# Side-chain swaps in a minibinder against Saprospirales glutaredoxin

The target is glutaredoxin from Saprospirales.

Target sequence: MKSHLREIVLYYDPESSSGKMTAAYARSLSHNVILYSYDKAPPTVTGWRGILQALGMEPKELLDKSKEYYQSNIRGKDFDDEGWLNVIKNNPKLIKYPIAIRGKEAVFCSTPTSILKLVNKSNTERYH

Starting binder sequence: SNEPGLLTEAELKEVLAGYLRYRRNYLAKVRARGGPPTPAQREEISLIAQLARILRRKIPEARARAAQ

Here is the predicted structure of the unmutated complex.
């Protein structure tokens, strides 16, 4: 069954300008968008592991390094894989941008155009 | 809410204005770096234009809904 693959799931901070804009962009591209606040409906630890794998990104790359909390509590520290997942899970306000997910594909929405990469990638790449 | 995905005309215009501001800032960054845009930068500019075109199509659709 592939109906889920047409649905866009967006994790975001609804209080942020970047989050509000990305949610609006996703809604302009699809009638089937599910919005999750990082804060109120966070992914589980297993969910985060899958998201990072789909993004092809390391946990540290998701974090806003300009935040005081990052500089004081995270910078320069060695965490194992589980430790990094817990850092992300426990600090959703440090996640710099929204994450859009469709099926097995995910994008870190660092720009207004990021959501198109999810759509265009699906249209131009075959997979089975 | 019962219709969270539909945007008003005013909301779409504000989103479009945001894209255009991003485009202006992005082009300024490209110019500040110097030289011609890289292939990746040209692709980003093209994607910005694509989103703007989609939003411009959606604006009259939202206007029509409000007139219903």
């Amino acid at each position: 069954m592939k109906s889920h693959l047409r649905e866009i799931v967006l994790y975001y901070d609804p209080e942020s300008s970047s989050g509000k804009m990305t949610a609006a962009y996703a809604r302009s591209l699809s009638h089937n968008v599910i919005l999750y606040s990082y804060d109120k409906a966070p992914p589980t630890v297993t969910g985060w592991r899958g998201i990072l794998q789909a993004l092809g990104m390391e946990p540290k790359e998701l974090l806003d390094k300009s935040k005081e909390y990052y500089q004081s509590n995270i910078r320069g520290k060695d965490f194992d894989d589980e430790g990094w997942l817990n850092v992300i899970k426990n600090n959703p306000k440090l996640i710099k941008y929204p994450i859009a997910i469709r099926g097995k594909e995910a994008v870190f929405c660092s720009t207004p155009t990021s959501i198109l990469k999810l759509v265009n990638k699906s249209n131009t790449e075959r997979y089975h | 809410s019962n219709e969270p995905g539909l945007l008003t005309e005013a909301e779409l215009k504000e989103v479009l204005a945001g894209y255009l501001r991003y485009r202006r800032n992005y082009l300024a960054k490209v110019r500040a770096r110097g030289g011609p845009p890289t292939p990746a930068q040209r692709e980003e500019i093209s994607l910005i234009a694509q989103l703007a075109r989609i939003l411009r199509r959606k604006i009259p659709e939202a206007r029509a809904r409000a007139a219903q």

All structures and changes in binding described here are computed predictions, untested by experiment.

## Tyr19 to Phe

With phenylalanine in place of Tyr19, in the binder's first helix, the modelled interface improves greatly. The tyrosine only grazes target Met21 and Tyr25, whereas phenylalanine settles against target Tyr25, Pro112 and Thr113. Shedding the hydroxyl probably makes the ring easier to bury there. Binder Asn2 also gains a backbone hydrogen bond with target Leu35. This variant becomes the current lead.

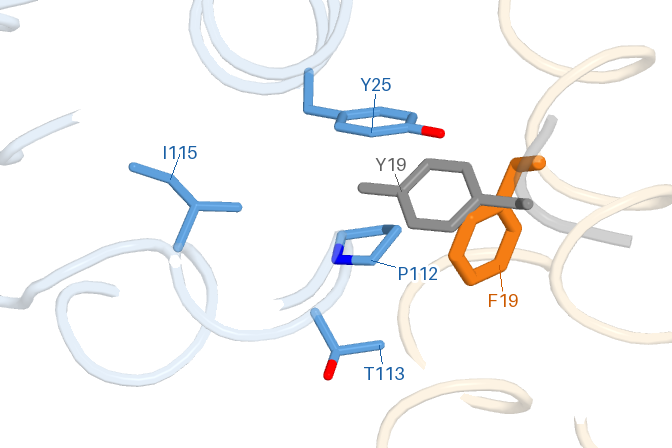
Phenylalanine (orange, new) in place of Tyr19 (gray, old), with target Tyr25, Pro112, Thr113 and Ile115 (blue). These views use one predicted model apiece and draw its polar contacts as dashes; only those that persist from model to model count as bonds in the text.

## Phe19 to Leu

Leucine in place of Phe19 is predicted to weaken binding. The smaller side chain only brushes target Tyr25 and Pro112 and no longer reaches target Thr113, suggesting that in this setting it fills the space less well. The current lead keeps Phe19.

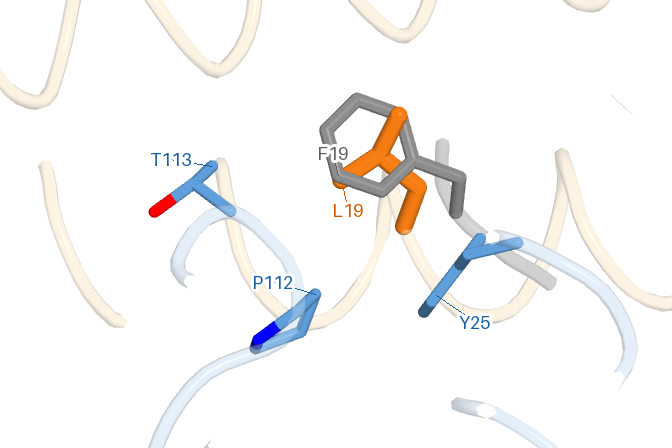
Leucine in place of Phe19, with target Tyr25, Pro112 and Thr113.

## Asn2 to His, Leu6 to Met, Leu47 to Gly

A variant with histidine in place of Asn2, methionine in place of Leu6 and glycine in place of Leu47 is less likely to bind, by the model. In the binder's N-terminal loop, His2 loses the backbone bond to target Leu35, while Met6 preserves contact with target His31. In the second helix, glycine gives up most of leucine's packing against target Thr113 and Leu116 and may loosen the helix. The effects cannot be separated, and none of the swaps is kept.

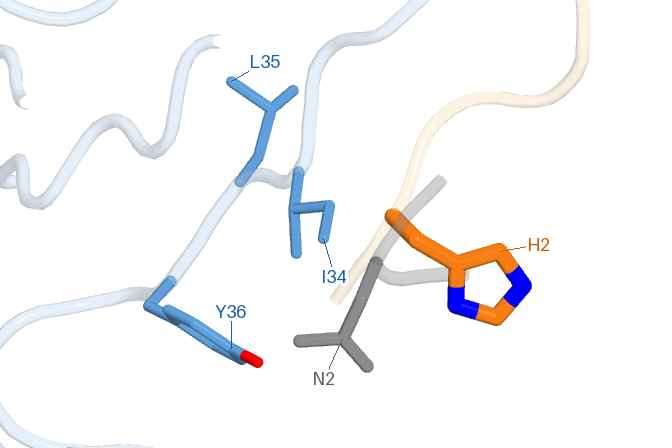
Histidine in place of Asn2, with target Ile34, Leu35 and Tyr36.

## Pro4 to Glu

Glutamate in place of Pro4 is predicted to be harmful. Proline rests against target Arg27 and Leu35, but glutamate only skims target His31, and binder Asn2 loses its contacts too. Proline's rigidity may help hold this loop against the target, and it stays.

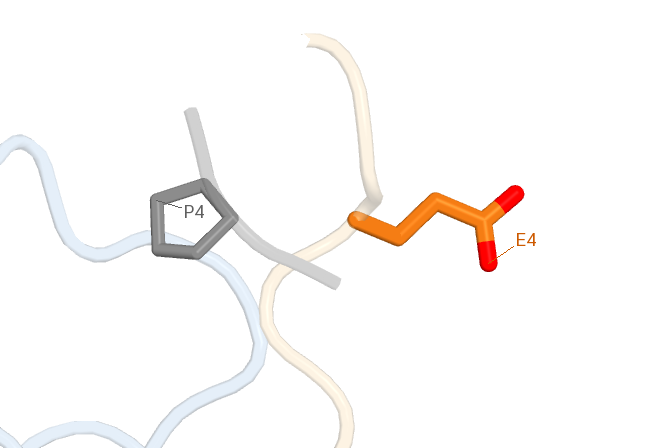
Glutamate in place of Pro4, with the old binder laid onto the new pose and no target residue near enough to draw.

## Asn2 to Phe

Phenylalanine in place of Asn2 leaves predicted binding about the same. The backbone hydrogen bond with target Leu35 survives, while packing moves from target Tyr36 to Leu35. A bond between main chains plausibly tolerates quite different side chains, although it is absent in the variant containing His2. The current lead is unchanged.

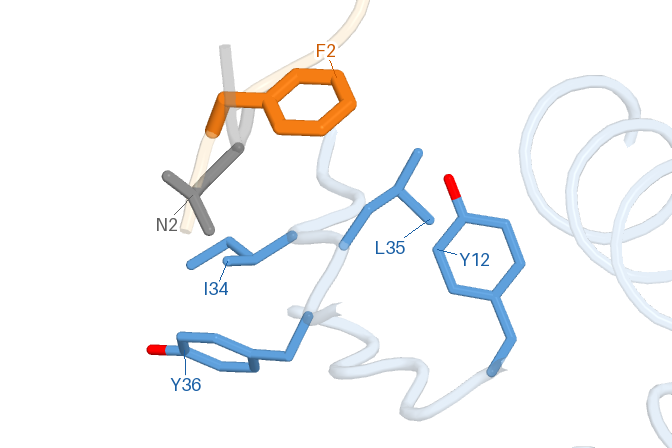
Phenylalanine in place of Asn2, with target Tyr12, Ile34, Leu35 and Tyr36.

## Tyr22 to Leu

The modelled interface deteriorates with leucine in place of Tyr22. Both side chains reach from the first helix to target Pro112, so the contacts do not readily explain the loss. Aromatic rings often stack well on proline, which leucine may fail to mimic. Tyr22 is retained.

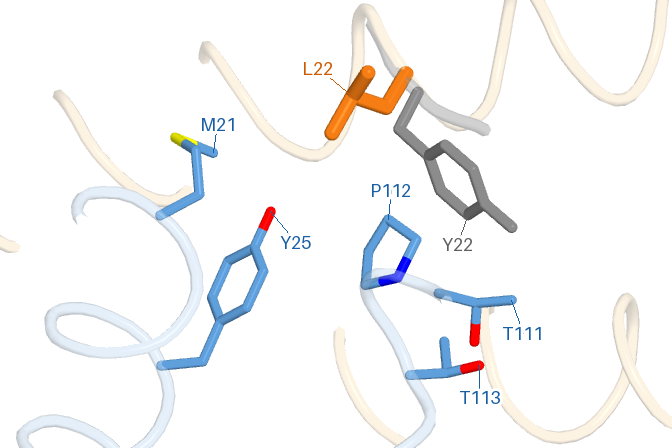
Leucine in place of Tyr22, with target Tyr25, Thr111 and Pro112.

## Tyr22 to Ile, Arg57 to Ser, Lys58 to Ile

Together, isoleucine in place of Tyr22, serine in place of Arg57 and isoleucine in place of Lys58 are predicted to weaken binding sharply. In the current lead, Tyr22 meets target Pro112, Arg57 hydrogen-bonds to the backbone of target His128, and Lys58 lightly contacts target Ser28 and Tyr127. Losing a ring and two long, charged side chains could matter, but the variant cannot be placed reliably on the target. It is dropped.

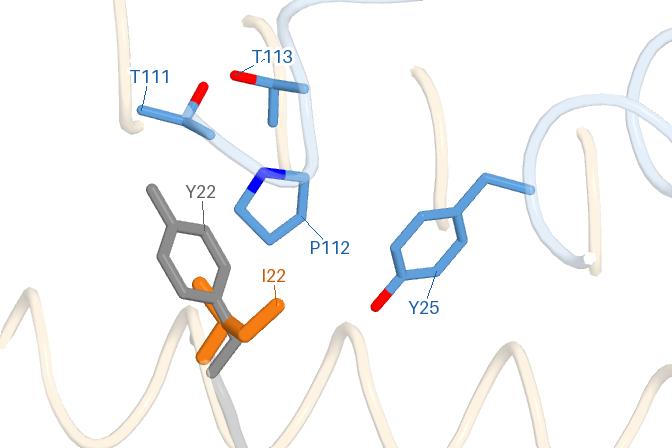
Isoleucine in place of Tyr22, laid onto the earlier pose, with target Thr111, Pro112 and Thr113.

## Phe19 to Trp, Tyr22 to Trp, Ile48 to Tyr

Tryptophan in place of both Phe19 and Tyr22, with tyrosine in place of Ile48, makes binding far less likely, by the model. The original residues cluster around target Pro112 and Thr113, so enlarging them all may overcrowd that patch. No dependable bound structure emerges to confirm this, and the current lead stands.

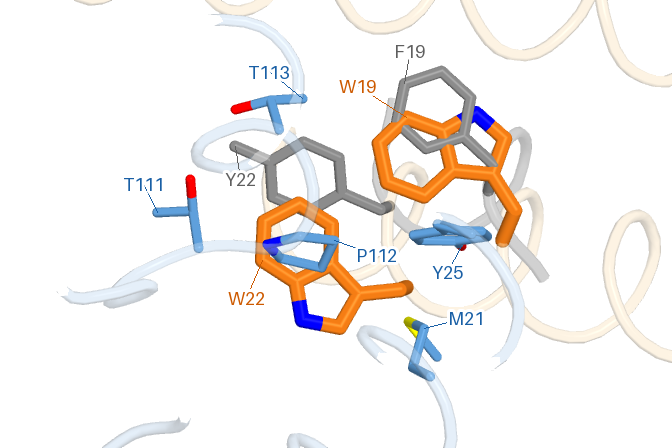
Tryptophan in place of Phe19 and Tyr22, with target Met21, Tyr25, Pro112 and Thr113.

## Gly18 to Tyr, Ile54 to Trp, Leu55 to Tyr

Combining tyrosine in place of Gly18, tryptophan in place of Ile54 and tyrosine in place of Leu55 is predicted to be very harmful. Beforehand, Ile54 lies against target Leu29 and Tyr127, while Gly18 and Leu55 just reach target Tyr25 and Ser28, respectively. The new rings may be too bulky for this target helix, though the variant's position is too uncertain to tell. None is carried forward.

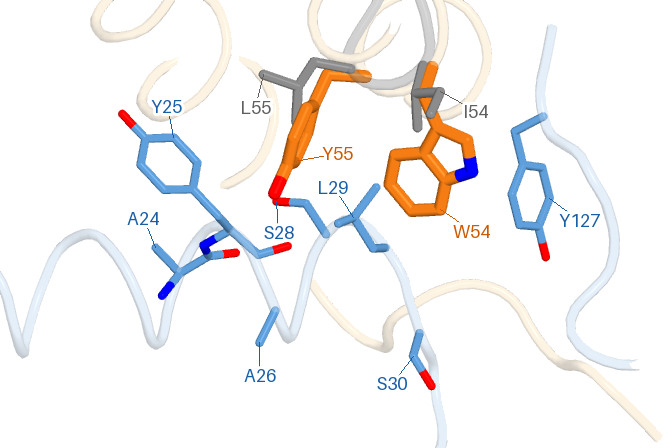
Tryptophan in place of Ile54 and tyrosine in place of Leu55, laid onto the earlier pose, with target Tyr25, Ser28, Leu29 and Tyr127.

## Leu47 to Glu

Predicted binding weakens with glutamate in place of Leu47. Glutamate still contacts target Thr113 and Leu116, but it brings a charge to a largely nonpolar spot, probably at a cost in lost hydration. Binder Leu7 and Leu12 also lose their packing against target Ser28. Leu47 stays.

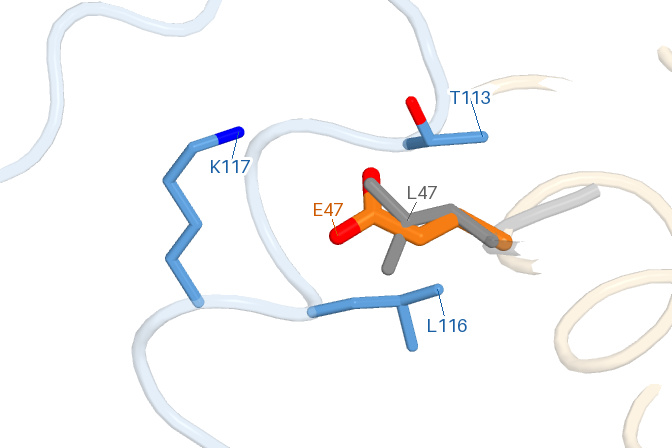
Glutamate in place of Leu47, with target Thr113, Leu116 and Lys117.

## Leu7 to Phe, Leu51 to Ala, Lys58 to Leu

With phenylalanine in place of Leu7, alanine in place of Leu51 and leucine in place of Lys58, the modelled interface deteriorates. The binder shifts, and position 7 moves from target Arg27 and Ser28 to target Lys20, Ala23 and Ala24. Position 51 trades target Leu29 and Leu116 for target Tyr25, and Leu58 meets target Ala24 and Ser28. The new contacts apparently fail to compensate for those lost, and the variant is set aside.

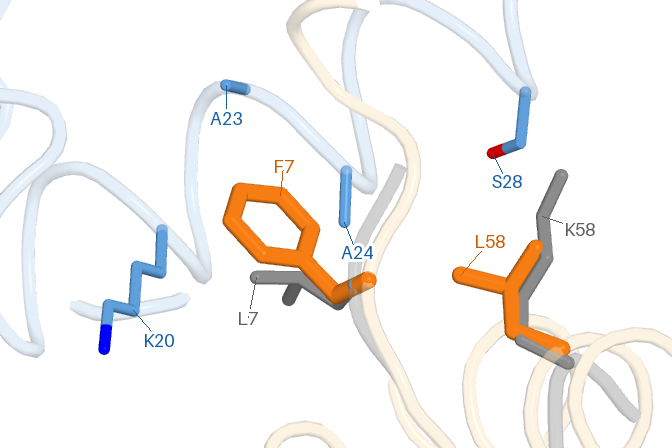
Phenylalanine in place of Leu7 and leucine in place of Lys58, with the old binder laid onto the new pose beside target Lys20, Ala23, Ala24 and Ser28.

## Leu7 to Tyr, Glu44 to Leu, Leu55 to Val

Tyrosine in place of Leu7, leucine in place of Glu44 and valine in place of Leu55 leave the design much less likely to bind, by the model. Leucine cannot reproduce the side-chain hydrogen bond from Glu44, in the second helix, to target Thr113, and tyrosine may fit poorly beside target Arg27 and Ser28. Without a trustworthy modelled complex, both explanations are tentative. The swaps are discarded.

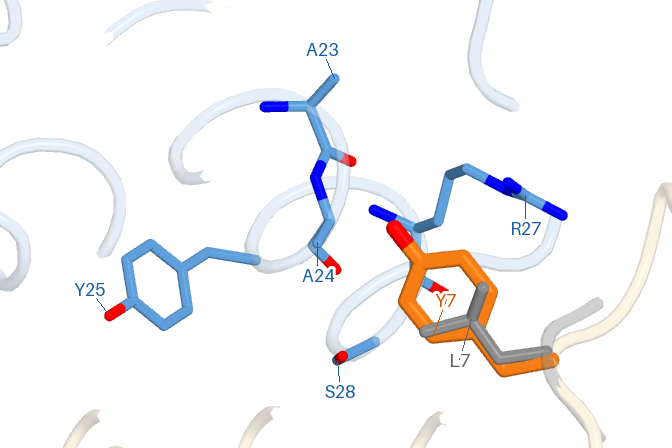
Tyrosine in place of Leu7, laid onto the earlier pose, with target Ala24, Arg27 and Ser28.

## Leu7 to Ala, Glu44 to Asn, Arg53 to Lys

Alanine in place of Leu7, asparagine in place of Glu44 and lysine in place of Arg53 are jointly predicted to weaken binding greatly. Alanine loses nearly all of leucine's contact with target Arg27 and Ser28. Asn44 keeps a hydrogen bond to target Thr113 but loses the packing, and position 53 has no lasting contact either way. Shortening residues 7 and 44 is the likelier cause, though neither is isolated. The current lead remains.

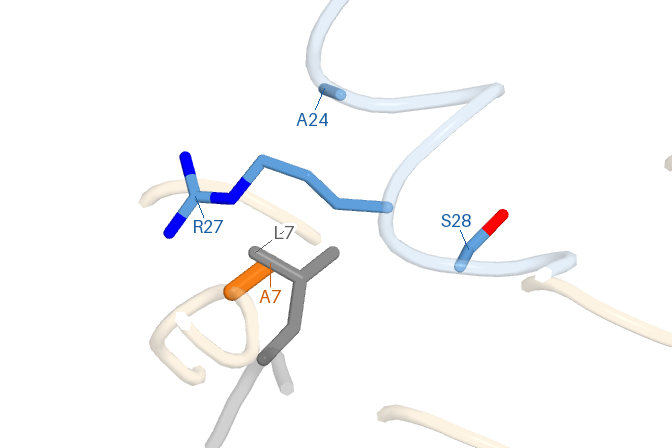
Alanine in place of Leu7, with target Ala24, Arg27 and Ser28.

## Gly5 to Asn, Gly18 to Asp, Phe19 to Leu

Asparagine in place of Gly5, aspartate in place of Gly18 and leucine in place of Phe19 are together predicted to strengthen binding. Where glycine offers little, Asp18 lies against target Met21 and Tyr25 and hydrogen-bonds to the latter. Leu19 gives up packing with target Pro112 and Thr113 but stays against target Tyr25, which now also bonds to the binder backbone at Val15 and Leu19. Asn5 exchanges a backbone bond to target Arg27 for light contacts nearby.

Since Leu19 alone is unfavorable, its effect appears to depend on the accompanying swaps, perhaps because the group accommodates both the ring and the hydroxyl of target Tyr25. This variant becomes the current lead.

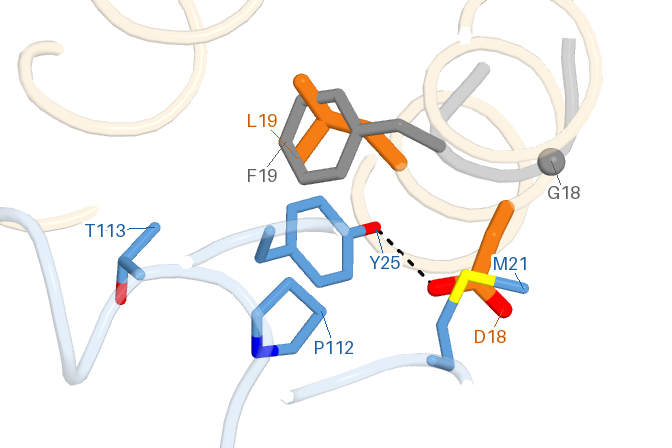
Leucine in place of Phe19 and aspartate in place of Gly18, with target Met21, Tyr25, Pro112 and Thr113.

## Leu55 to Ile

Isoleucine in place of Leu55 is predicted to be harmless, with no clear benefit. This second-helix position goes from grazing target Ser28 to resting against target Tyr25. Similar size and hydrophobicity probably make the two interchangeable here, and the current lead keeps leucine.

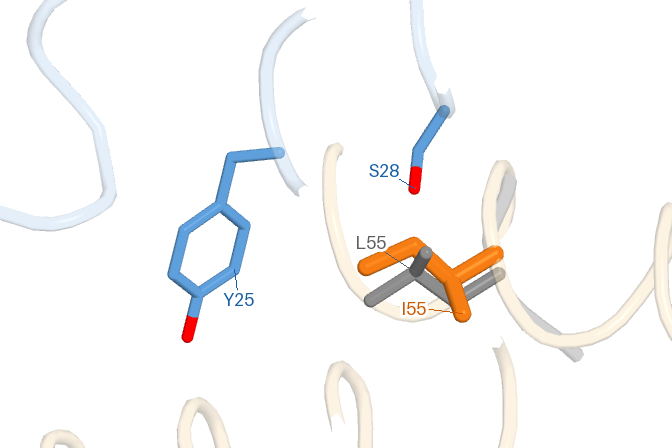
Isoleucine in place of Leu55, with target Tyr25 and Ser28.

## Leu6 to Tyr, Leu12 to Ile, Glu44 to Val

With tyrosine in place of Leu6, isoleucine in place of Leu12 and valine in place of Glu44, the modelled interface deteriorates markedly. Position 6 loses its backbone bond to target Arg27, and position 12 its faint contact with target Ser28. Valine, short and nonpolar, forfeits glutamate's hydrogen bond to target Thr113 and salt bridge with target Lys117. These polar losses plausibly share responsibility, and the variant is not kept.

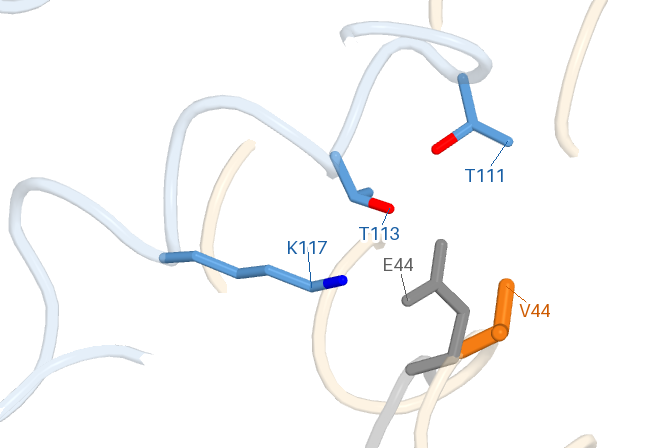
Valine in place of Glu44, with target Thr111, Thr113 and Lys117.

## Asn5 to Gly, Asp18 to Gly, Ala52 to Ile

Glycine in place of both Asn5 and Asp18, with isoleucine in place of Ala52, is predicted to be strongly harmful. Gly18 scarcely reaches target Met21 and Tyr25, and the hydrogen bonds linking that tyrosine to binder positions 15, 18 and 19 disappear. Position 5 has only light contacts before and after, and position 52 no stable ones, which points to the loss of Asp18 without proving it. The current lead is retained.

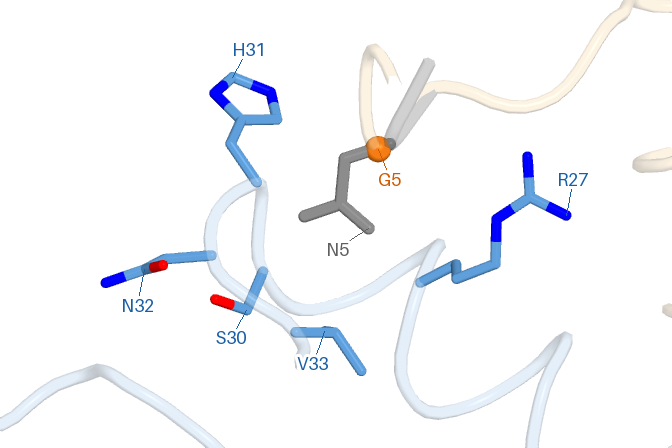
Glycine in place of Asn5, with target Arg27, Ser30, His31, Asn32 and Val33.

## The final design and what the predictions favor

The best design carries asparagine in place of Gly5, aspartate in place of Gly18 and leucine in place of Tyr19. Its interface is confidently modelled, and it is predicted to be far more likely to bind than the starting design.

Final binder sequence: SNEPNLLTEAELKEVLADLLRYRRNYLAKVRARGGPPTPAQREEISLIAQLARILRRKIPEARARAAQ

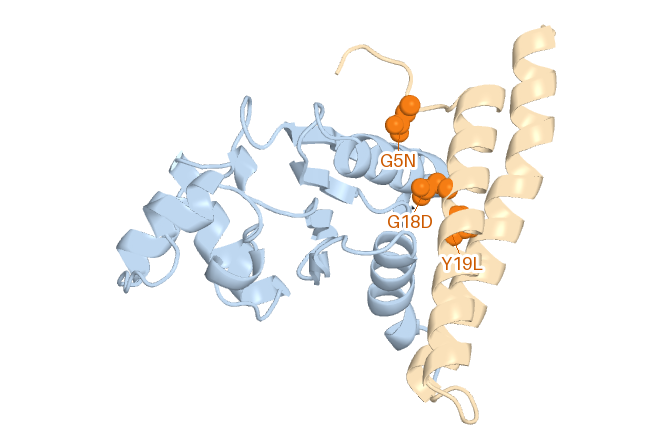
The final complex, with the target pale blue, the binder pale orange and side chains that differ from the start as orange spheres.

The predictions favor a binder that surrounds target Tyr25 with both packing and hydrogen-bond partners, here Val15, Asp18, Leu19 and Leu51. With glycine at positions 5 and 18, phenylalanine is the preferred residue tried at 19, while leucine serves well alongside Asn5 and Asp18. On the neighboring patch, they favor aromatic Tyr22 against target Pro112, acidic Glu44 by target Thr113 and Lys117, and nonpolar Leu47 against target Leu116. Medium-sized aliphatic residues at binder positions 7 and 54 cover the target helix from Ala24 to Leu29, and the backbone of binder Leu6 holds target Arg27.

The predictions disfavor glutamate at binder position 4 or 47 and leucine at 22. Less certainly, because those swaps come in groups, they argue against shrinking Leu7, making position 44 nonpolar or crowding the interface with several large rings at once.